# Nanobody substitutions against a peptidase M15A domain

The target is the Peptidase M15A C-terminal domain-containing protein from Actinomycetes.

Target sequence: MTAEAAEDFSQASLFIRSCSFAETHFGLNVNECNAPGAPARWGPVTPGAHSPNSFHYRGRAADLVGSEADMQRFVRWAIDTHLGELAELIHNPGGSVDSGHRVPPSFWGSAWGRHKGHVHFAI

Starting nanobody, numbered sequentially like the target: DVQLVESGGGLVQPGGSLRLSCAASGRTFSIVLMGWFRQAPGKAREFVVAITMFGRTNDAVSLEGRFTISRDNAKNTVYLQINSLRPEDTAVYYCASATSAGSLEDYGEDDFDYWGQGTLVTVSS

Predicted complex (target, then binder):
Amino acid sequence: MTAEAAEDFSQASLFIRSCSFAETHFGLNVNECNAPGAPARWGPVTPGAHSPNSFHYRGRAADLVGSEADMQRFVRWAIDTHLGELAELIHNPGGSVDSGHRVPPSFWGSAWGRHKGHVHFAI
Amino acid sequence: DVQLVESGGGLVQPGGSLRLSCAASGRTFSIVLMGWFRQAPGKAREFVVAITMFGRTNDAVSLEGRFTISRDNAKNTVYLQINSLRPEDTAVYYCASATSAGSLEDYGEDDFDYWGQGTLVTVSS
Repeated sequence: MTAEAAEDFSQASLFIRSCSFAETHFGLNVNECNAPGAPARWGPVTPGAHSPNSFHYRGRAADLVGSEADMQRFVRWAIDTHLGELAELIHNPGGSVDSGHRVPPSFWGSAWGRHKGHVHFAI
Repeated sequence: DVQLVESGGGLVQPGGSLRLSCAASGRTFSIVLMGWFRQAPGKAREFVVAITMFGRTNDAVSLEGRFTISRDNAKNTVYLQINSLRPEDTAVYYCASATSAGSLEDYGEDDFDYWGQGTLVTVSS
């Protein structure tokens, strides 16, 4: 078994650094992300899995998966440290953000129920 | 209930620009999302662009950024700026509103609760 070398994202965008932090600090798997500068393991973005105009296809979003506790810890960290930079953040029941504003579950309608098993975020 | 009234349609030349308006009245405090659709003759009504109450915008990728939505909360009004007009942009343009943003970035007719009467934009060839 080979340990992977640590990647250096110190000069990457906030989005890439946030994905890296989710992976290294919170132990979350980063999926559905093909943003510029993203390592291949975060992709691919699955064709047909998201709406045609999804930020996933625009290289602005990622899905994070792991234990419920770790996902909620990431959500709290993102809100506490980067609220104003978040375009979207959705995790049922951890909380959610639209355009830098915390919003209730009702804001998302049916999408709220579709975000139980992962965190969706975009910057 | 919410009432939506579009205005600003008309006849324009190719390459021109036009700004449509949609004034909302009634229970406007419940509006989370407003958007624009259009329907060309013989075609299905298609999504153009939407804006949430906090300003997040999502436009149809096929329209290549020529359509910009903005809002004036003091007037309960959203605007559609259409630039570089082409004959294929000829359509009736509809304003719509919703109480949730549940489809995130890709909206269809079923995502919206209230609709305006439409305003005709004709681009001469």

All structures and binding effects here are computed rather than measured, and may be mistaken.

## 1. Phe54→Tyr/Ser100→Ala

What follows from adding a hydroxyl in the binder's CDR2 and removing one in CDR3?

Result: Predicted binding is improved, and this variant becomes the current lead. Tyr54 lies against target His101, Val103 and Phe107, as phenylalanine does, while position 100 still only grazes the target. Binder Leu104 gains contact with target His120, and binder Glu105 loses its packing against target Asn53. These small shifts do not clearly explain the gain.

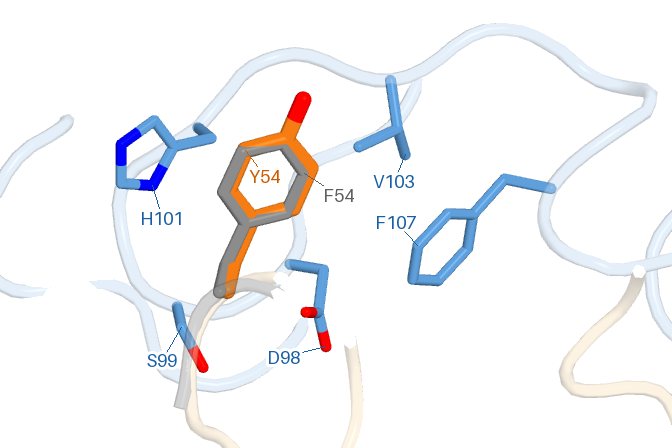
Phe54→Tyr near target His101, Val103 and Phe107, with the old side chain gray, the new one orange and target residues blue. Dashes in these pictures mark polar contacts in a single prediction; only those that persist from model to model count as bonds in the text.

## 2. Ala101→Arg/Gly102→Lys/Ser103→Ile

How does CDR3 respond to three larger side chains?

Result: Predicted binding is greatly reduced, with no reliable pose. In the current lead, Ala101 and Gly102 make backbone hydrogen bonds to target Phe107, Ala111 and Arg114, the last of which Ser103 brushes. Long, positive side chains may crowd this close approach or repel that arginine.

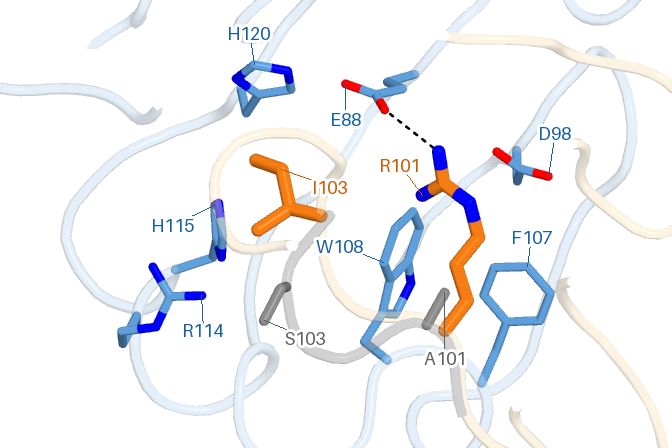
Ala101→Arg and Ser103→Ile near target Phe107, Trp108 and Arg114.

## 3. Gly55→Lys/Thr57→Val

What do a lysine and a valine do in CDR2?

Result: Predicted binding is essentially unchanged, so the current lead stays. Lys55 skims target Ser99 just as glycine does, and Val57 gives up threonine's faint contact with target Phe55. Both positions appear peripheral.

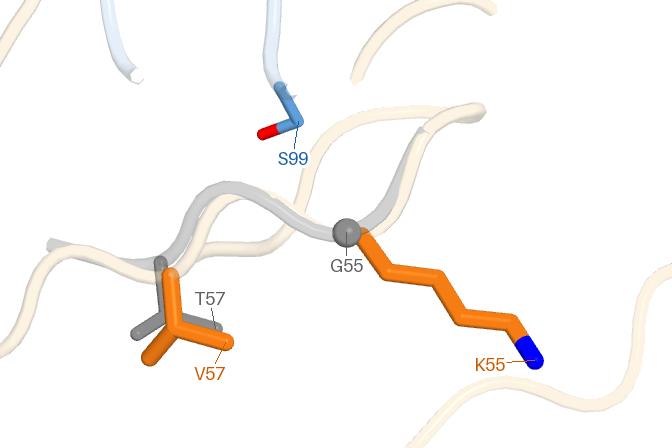
Gly55→Lys and Thr57→Val, shown with target Ser99.

## 4. Tyr54→Arg/Gly102→Trp

What if arginine enters CDR2 and tryptophan enters CDR3?

Result: The variant has sharply reduced predicted binding and cannot be placed with confidence. Arginine removes the ring resting on target His101, Val103 and Phe107. Tryptophan adds bulk where glycine's backbone approaches target Ala111 and Arg114. Either could be responsible.

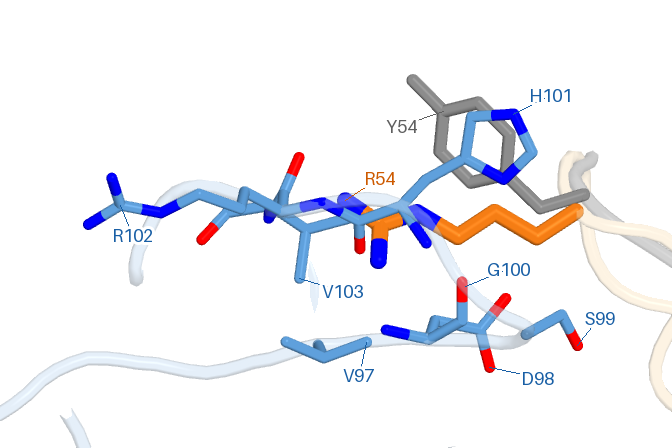
Tyr54→Arg, laid onto the earlier design's pose, near target His101 and Val103.

## 5. Arg56→Lys/Ala101→Tyr

How does a charge-preserving swap fare alongside a new ring?

Result: Predicted binding is much reduced, and the pose is uncertain. In the current lead, Arg56 forms salt bridges with target Glu88 and Asp98, which lysine's single amino group may struggle to span. Tyrosine may also be too large where Ala101 nestles against target Phe107.

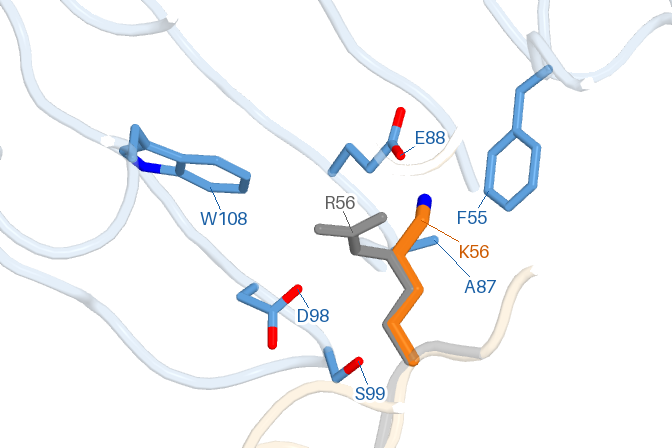
Arg56→Lys, laid onto the earlier design's pose, near target Glu88 and Asp98.

## 6. Val32→Ile/Thr52→Ile/Gly102→Leu

What does a larger hydrophobic residue in each CDR do?

Result: Predicted binding is reduced by a wide margin, leaving no dependable pose. Binder Val32 and Thr52 already touch target Phe107, so extra bulk may not fit. Ile52 also lacks the hydroxyl for a hydrogen bond to target Asp98, and Leu102 may obstruct CDR3's close backbone approach.

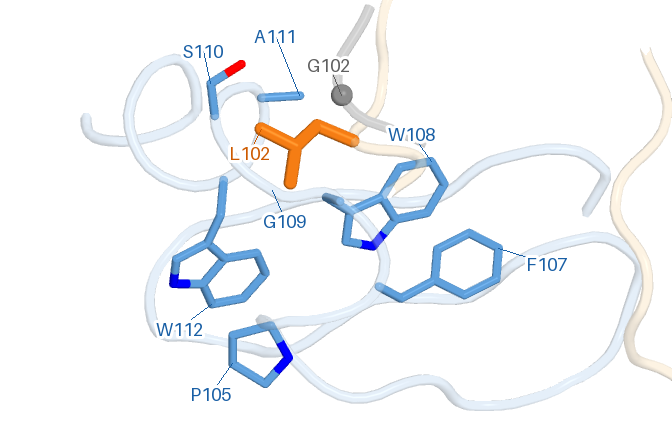
Gly102→Leu, laid onto the earlier design's pose, near target Ser110 and Ala111.

## 7. Ala101→Val/Gly102→Asn/Asp106→Pro

How do valine, asparagine and proline affect CDR3?

Result: Predicted binding is greatly improved, and all three substitutions join the current lead. Val101 keeps alanine's backbone hydrogen bond and packing with target Phe107 while also reaching Trp108. Asn102 trades glycine's bond to target Ala111 for hydrogen bonds to the side chain and backbone of Ser110, retaining the link to Arg114. Pro106 loses aspartate's contact with target Ser51 but bonds to Asn53 through its backbone, and may stiffen the loop.

Elsewhere, binder Tyr54 replaces Arg56 in bonding to target Ser99, Arg56 gains contact with target Phe55 and Ala87, and binder Val61 leaves target Asn53. Fuller packing and new polar contacts plausibly help, but no substitution is tested alone.

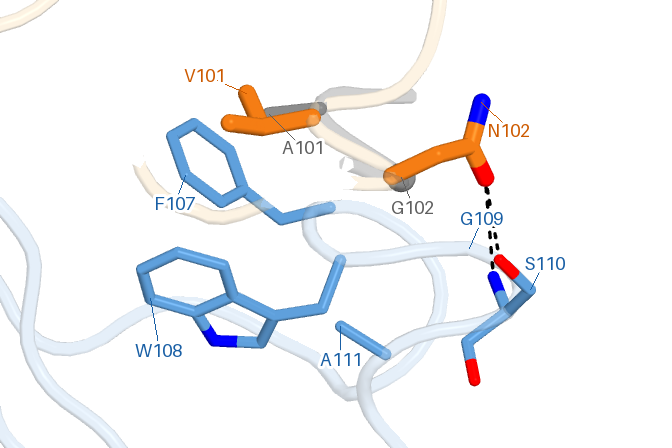
Gly102→Asn and Ala101→Val near target Phe107, Trp108 and Ser110.

## 8. Tyr54→Met/Ala100→Lys/Asn102→Phe

What happens with methionine in CDR2 and lysine and phenylalanine in CDR3?

Result: Predicted binding is strongly reduced, and no convincing pose emerges. Methionine lacks tyrosine's flat face for target His101, Val103 and Phe107, and phenylalanine cannot supply asparagine's side-chain bonding to target Ser110. Lys100 adds length and charge where alanine makes only glancing contact.

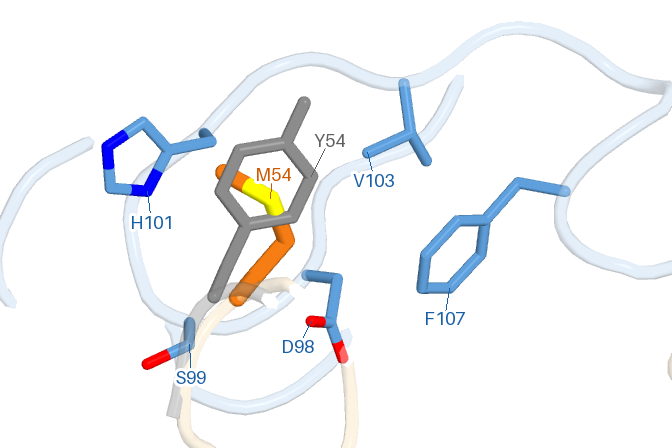
Tyr54→Met, laid onto the earlier design's pose, near target His101, Val103 and Phe107.

## 9. Glu105→Tyr/Tyr107→Glu

What if a glutamate and a tyrosine trade places in CDR3?

Result: The exchange leaves predicted binding greatly reduced. Tyr105 replaces a like-charge approach to target Glu88 with a hydrogen bond, but loses glutamate's packing against target Phe55 and backbone bond to Ser51. Glu107 hydrogen-bonds to target Asn53 without reproducing the ring's contact across Ser51, Pro52 and Asn53. Binder Tyr54 also loses target Ser99 and Phe107. These losses apparently outweigh the relieved repulsion and new contacts elsewhere.

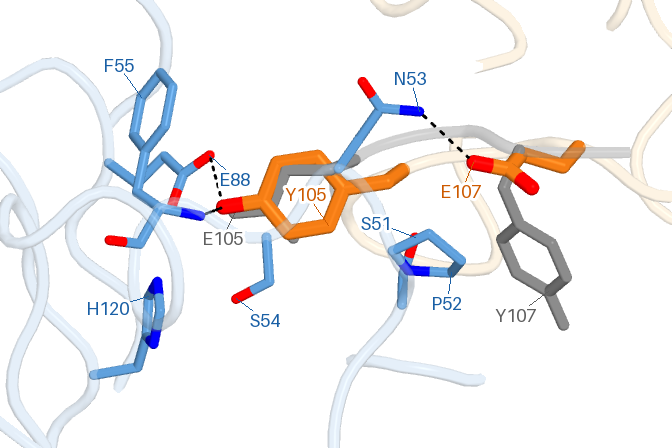
Glu105→Tyr and Tyr107→Glu near target Ser51, Pro52, Asn53 and Glu88.

## 10. Tyr54→Phe/Val101→Ala/Asn102→Gly

What does restoring three starting residues do?

Result: Predicted binding is heavily reduced, with no trustworthy pose. The substitutions remove the side chains that reach target Trp108 and Ser110, along with Tyr54's hydroxyl. Yet the starting design docks with these same residues, so lost contacts are an incomplete explanation. The retained Ala100 and Pro106 may depend on their neighbors.

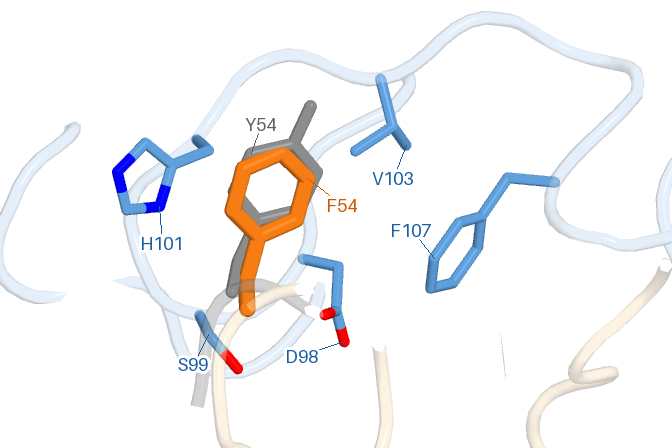
Tyr54→Phe near target Ser99, His101, Val103 and Phe107.

## 11. Asn102→Trp/Glu105→Ile

How does CDR3 fare with two polar residues made hydrophobic?

Result: Predicted binding is severely reduced, and the placement is unresolved. Tryptophan replaces the compact amide that bonds to target Ser110. Isoleucine removes the charge near target Glu88, but probably cannot mimic glutamate's hydrogen bond to the backbone of target Phe55.

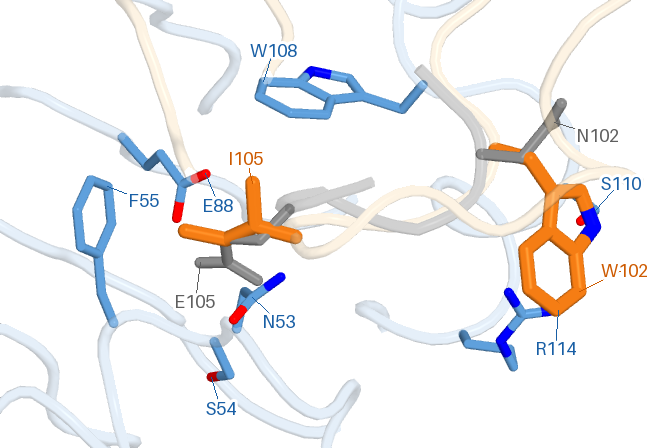
Glu105→Ile and Asn102→Trp near target Phe55, Glu88 and Ser110.

## 12. Tyr54→Lys/Asn102→Leu

What is the effect of lysine in CDR2 and leucine in CDR3?

Result: This pair shows much reduced predicted binding and no credible pose. Leucine resembles asparagine in size but has no polar group for target Ser110, suggesting that size alone is insufficient. Lysine's charge beside target Val103 and Phe107 could equally explain the loss.

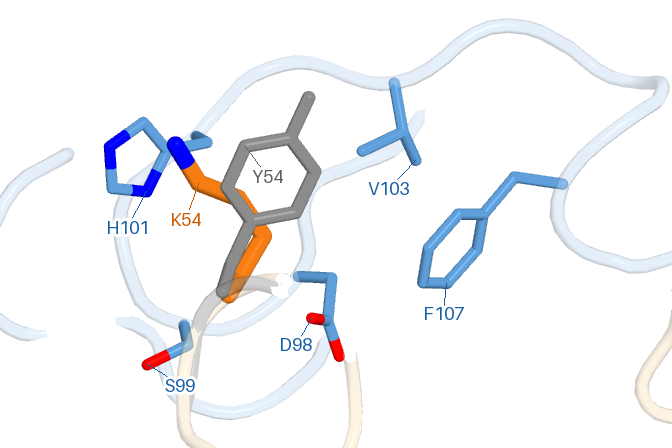
Tyr54→Lys, laid onto the earlier design's pose, near target His101, Val103 and Phe107.

## 13. Met53→Arg/Tyr54→Val

What happens when these CDR2 neighbors change together?

Result: Predicted binding is markedly reduced, without a well-defined pose. Valine is probably too short to cover target His101, Val103 and Phe107 as tyrosine does. Met53 has only marginal contact with that phenylalanine, but arginine may bring an unwelcome charge near it.

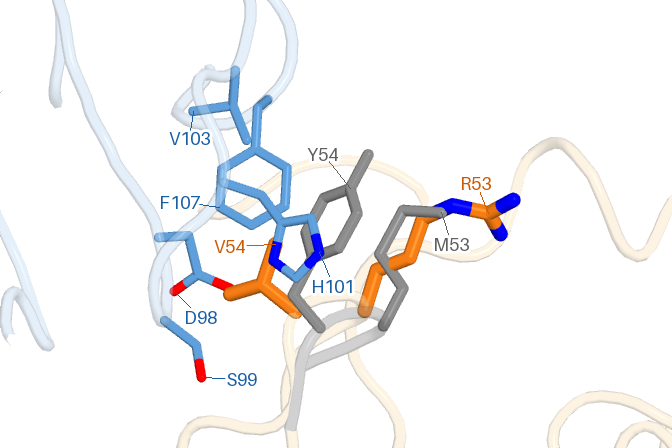
Tyr54→Val and Met53→Arg, laid onto the earlier design's pose, near target Val103 and Phe107.

## 14. Ala100→Ser/Glu105→Asp/Pro106→Asp

How do a serine and two aspartates affect CDR3?

Result: Predicted binding is substantially reduced, and the docking is unreliable. Ser100 and Asp106 both occur in the starting design, which casts suspicion on Asp105. It may fall short of the target Phe55 backbone that glutamate reaches, though losing proline's rigidity could also matter.

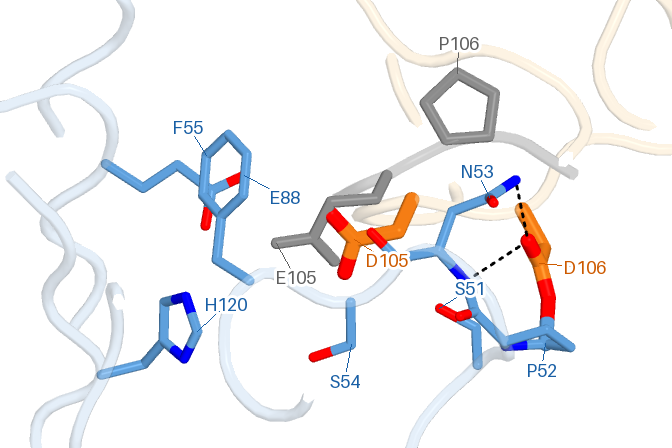
Glu105→Asp and Pro106→Asp near target Asn53, Phe55 and Glu88.

## 15. Thr99→Val/Glu105→Asp

What follows from removing a hydroxyl and shortening an acid in CDR3?

Result: Predicted binding is greatly reduced, again with no settled pose. Binder Thr99 scarcely meets target Ser106, whereas Glu105 fits among target Asn53, Ser54, Phe55 and Glu88. Both Asp105 variants fare poorly, suggesting that length matters, although Val99 could disturb the loop itself.

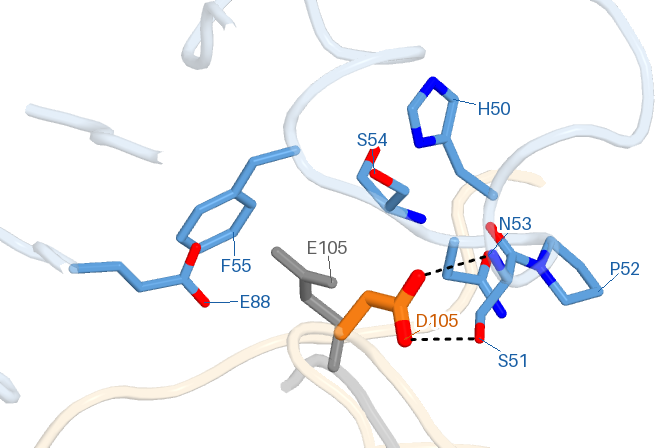
Glu105→Asp near target Asn53, Ser54, Phe55 and Glu88.

## What the predictions favor

The best design is variant 7, carrying Phe54→Tyr/Ser100→Ala/Ala101→Val/Gly102→Asn/Asp106→Pro. Its modelled interface is confident, and its predicted binding is greatly improved over the start.

Final nanobody: DVQLVESGGGLVQPGGSLRLSCAASGRTFSIVLMGWFRQAPGKAREFVVAITMYGRTNDAVSLEGRFTISRDNAKNTVYLQINSLRPEDTAVYYCASATAVNSLEPYGEDDFDYWGQGTLVTVSS

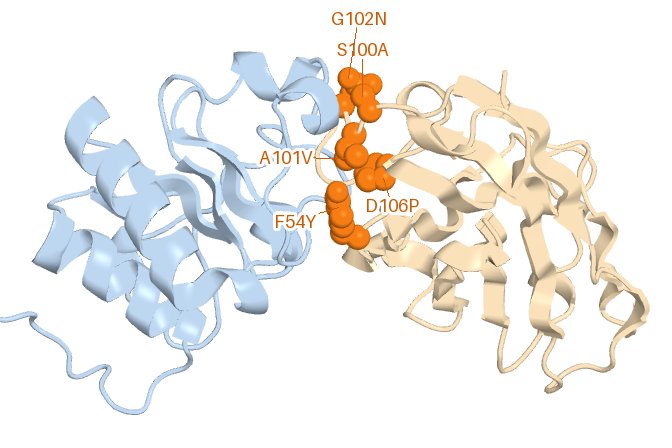
The final complex, with the target pale blue, the binder pale orange and side chains that differ from the start as orange spheres.

Because substitutions come in groups, preferences at single positions are inferences. The predictions favor surrounding target Phe107 with an aromatic ring at binder position 54 and compact residues at 32, 52 and 101. Binder Val101 and Leu104 cover target Trp108, while a small polar side chain at 102 suits target Ser110.

Binder Arg56 pairs with target Glu88 and Asp98, Thr52 hydrogen-bonds to the latter, and binder Asp59 pairs with target Arg58. Along the target stretch from Ser51 to Phe55, the models favor binder Glu105, despite the nearby like charge, followed by Pro106 and an aromatic ring at 107.

Binder positions 55 and 57 appear tolerant. The predictions argue against losing the ring at 54, placing large side chains at 101, putting bulky or hydrophobic ones at 102, and shortening or otherwise replacing Glu105.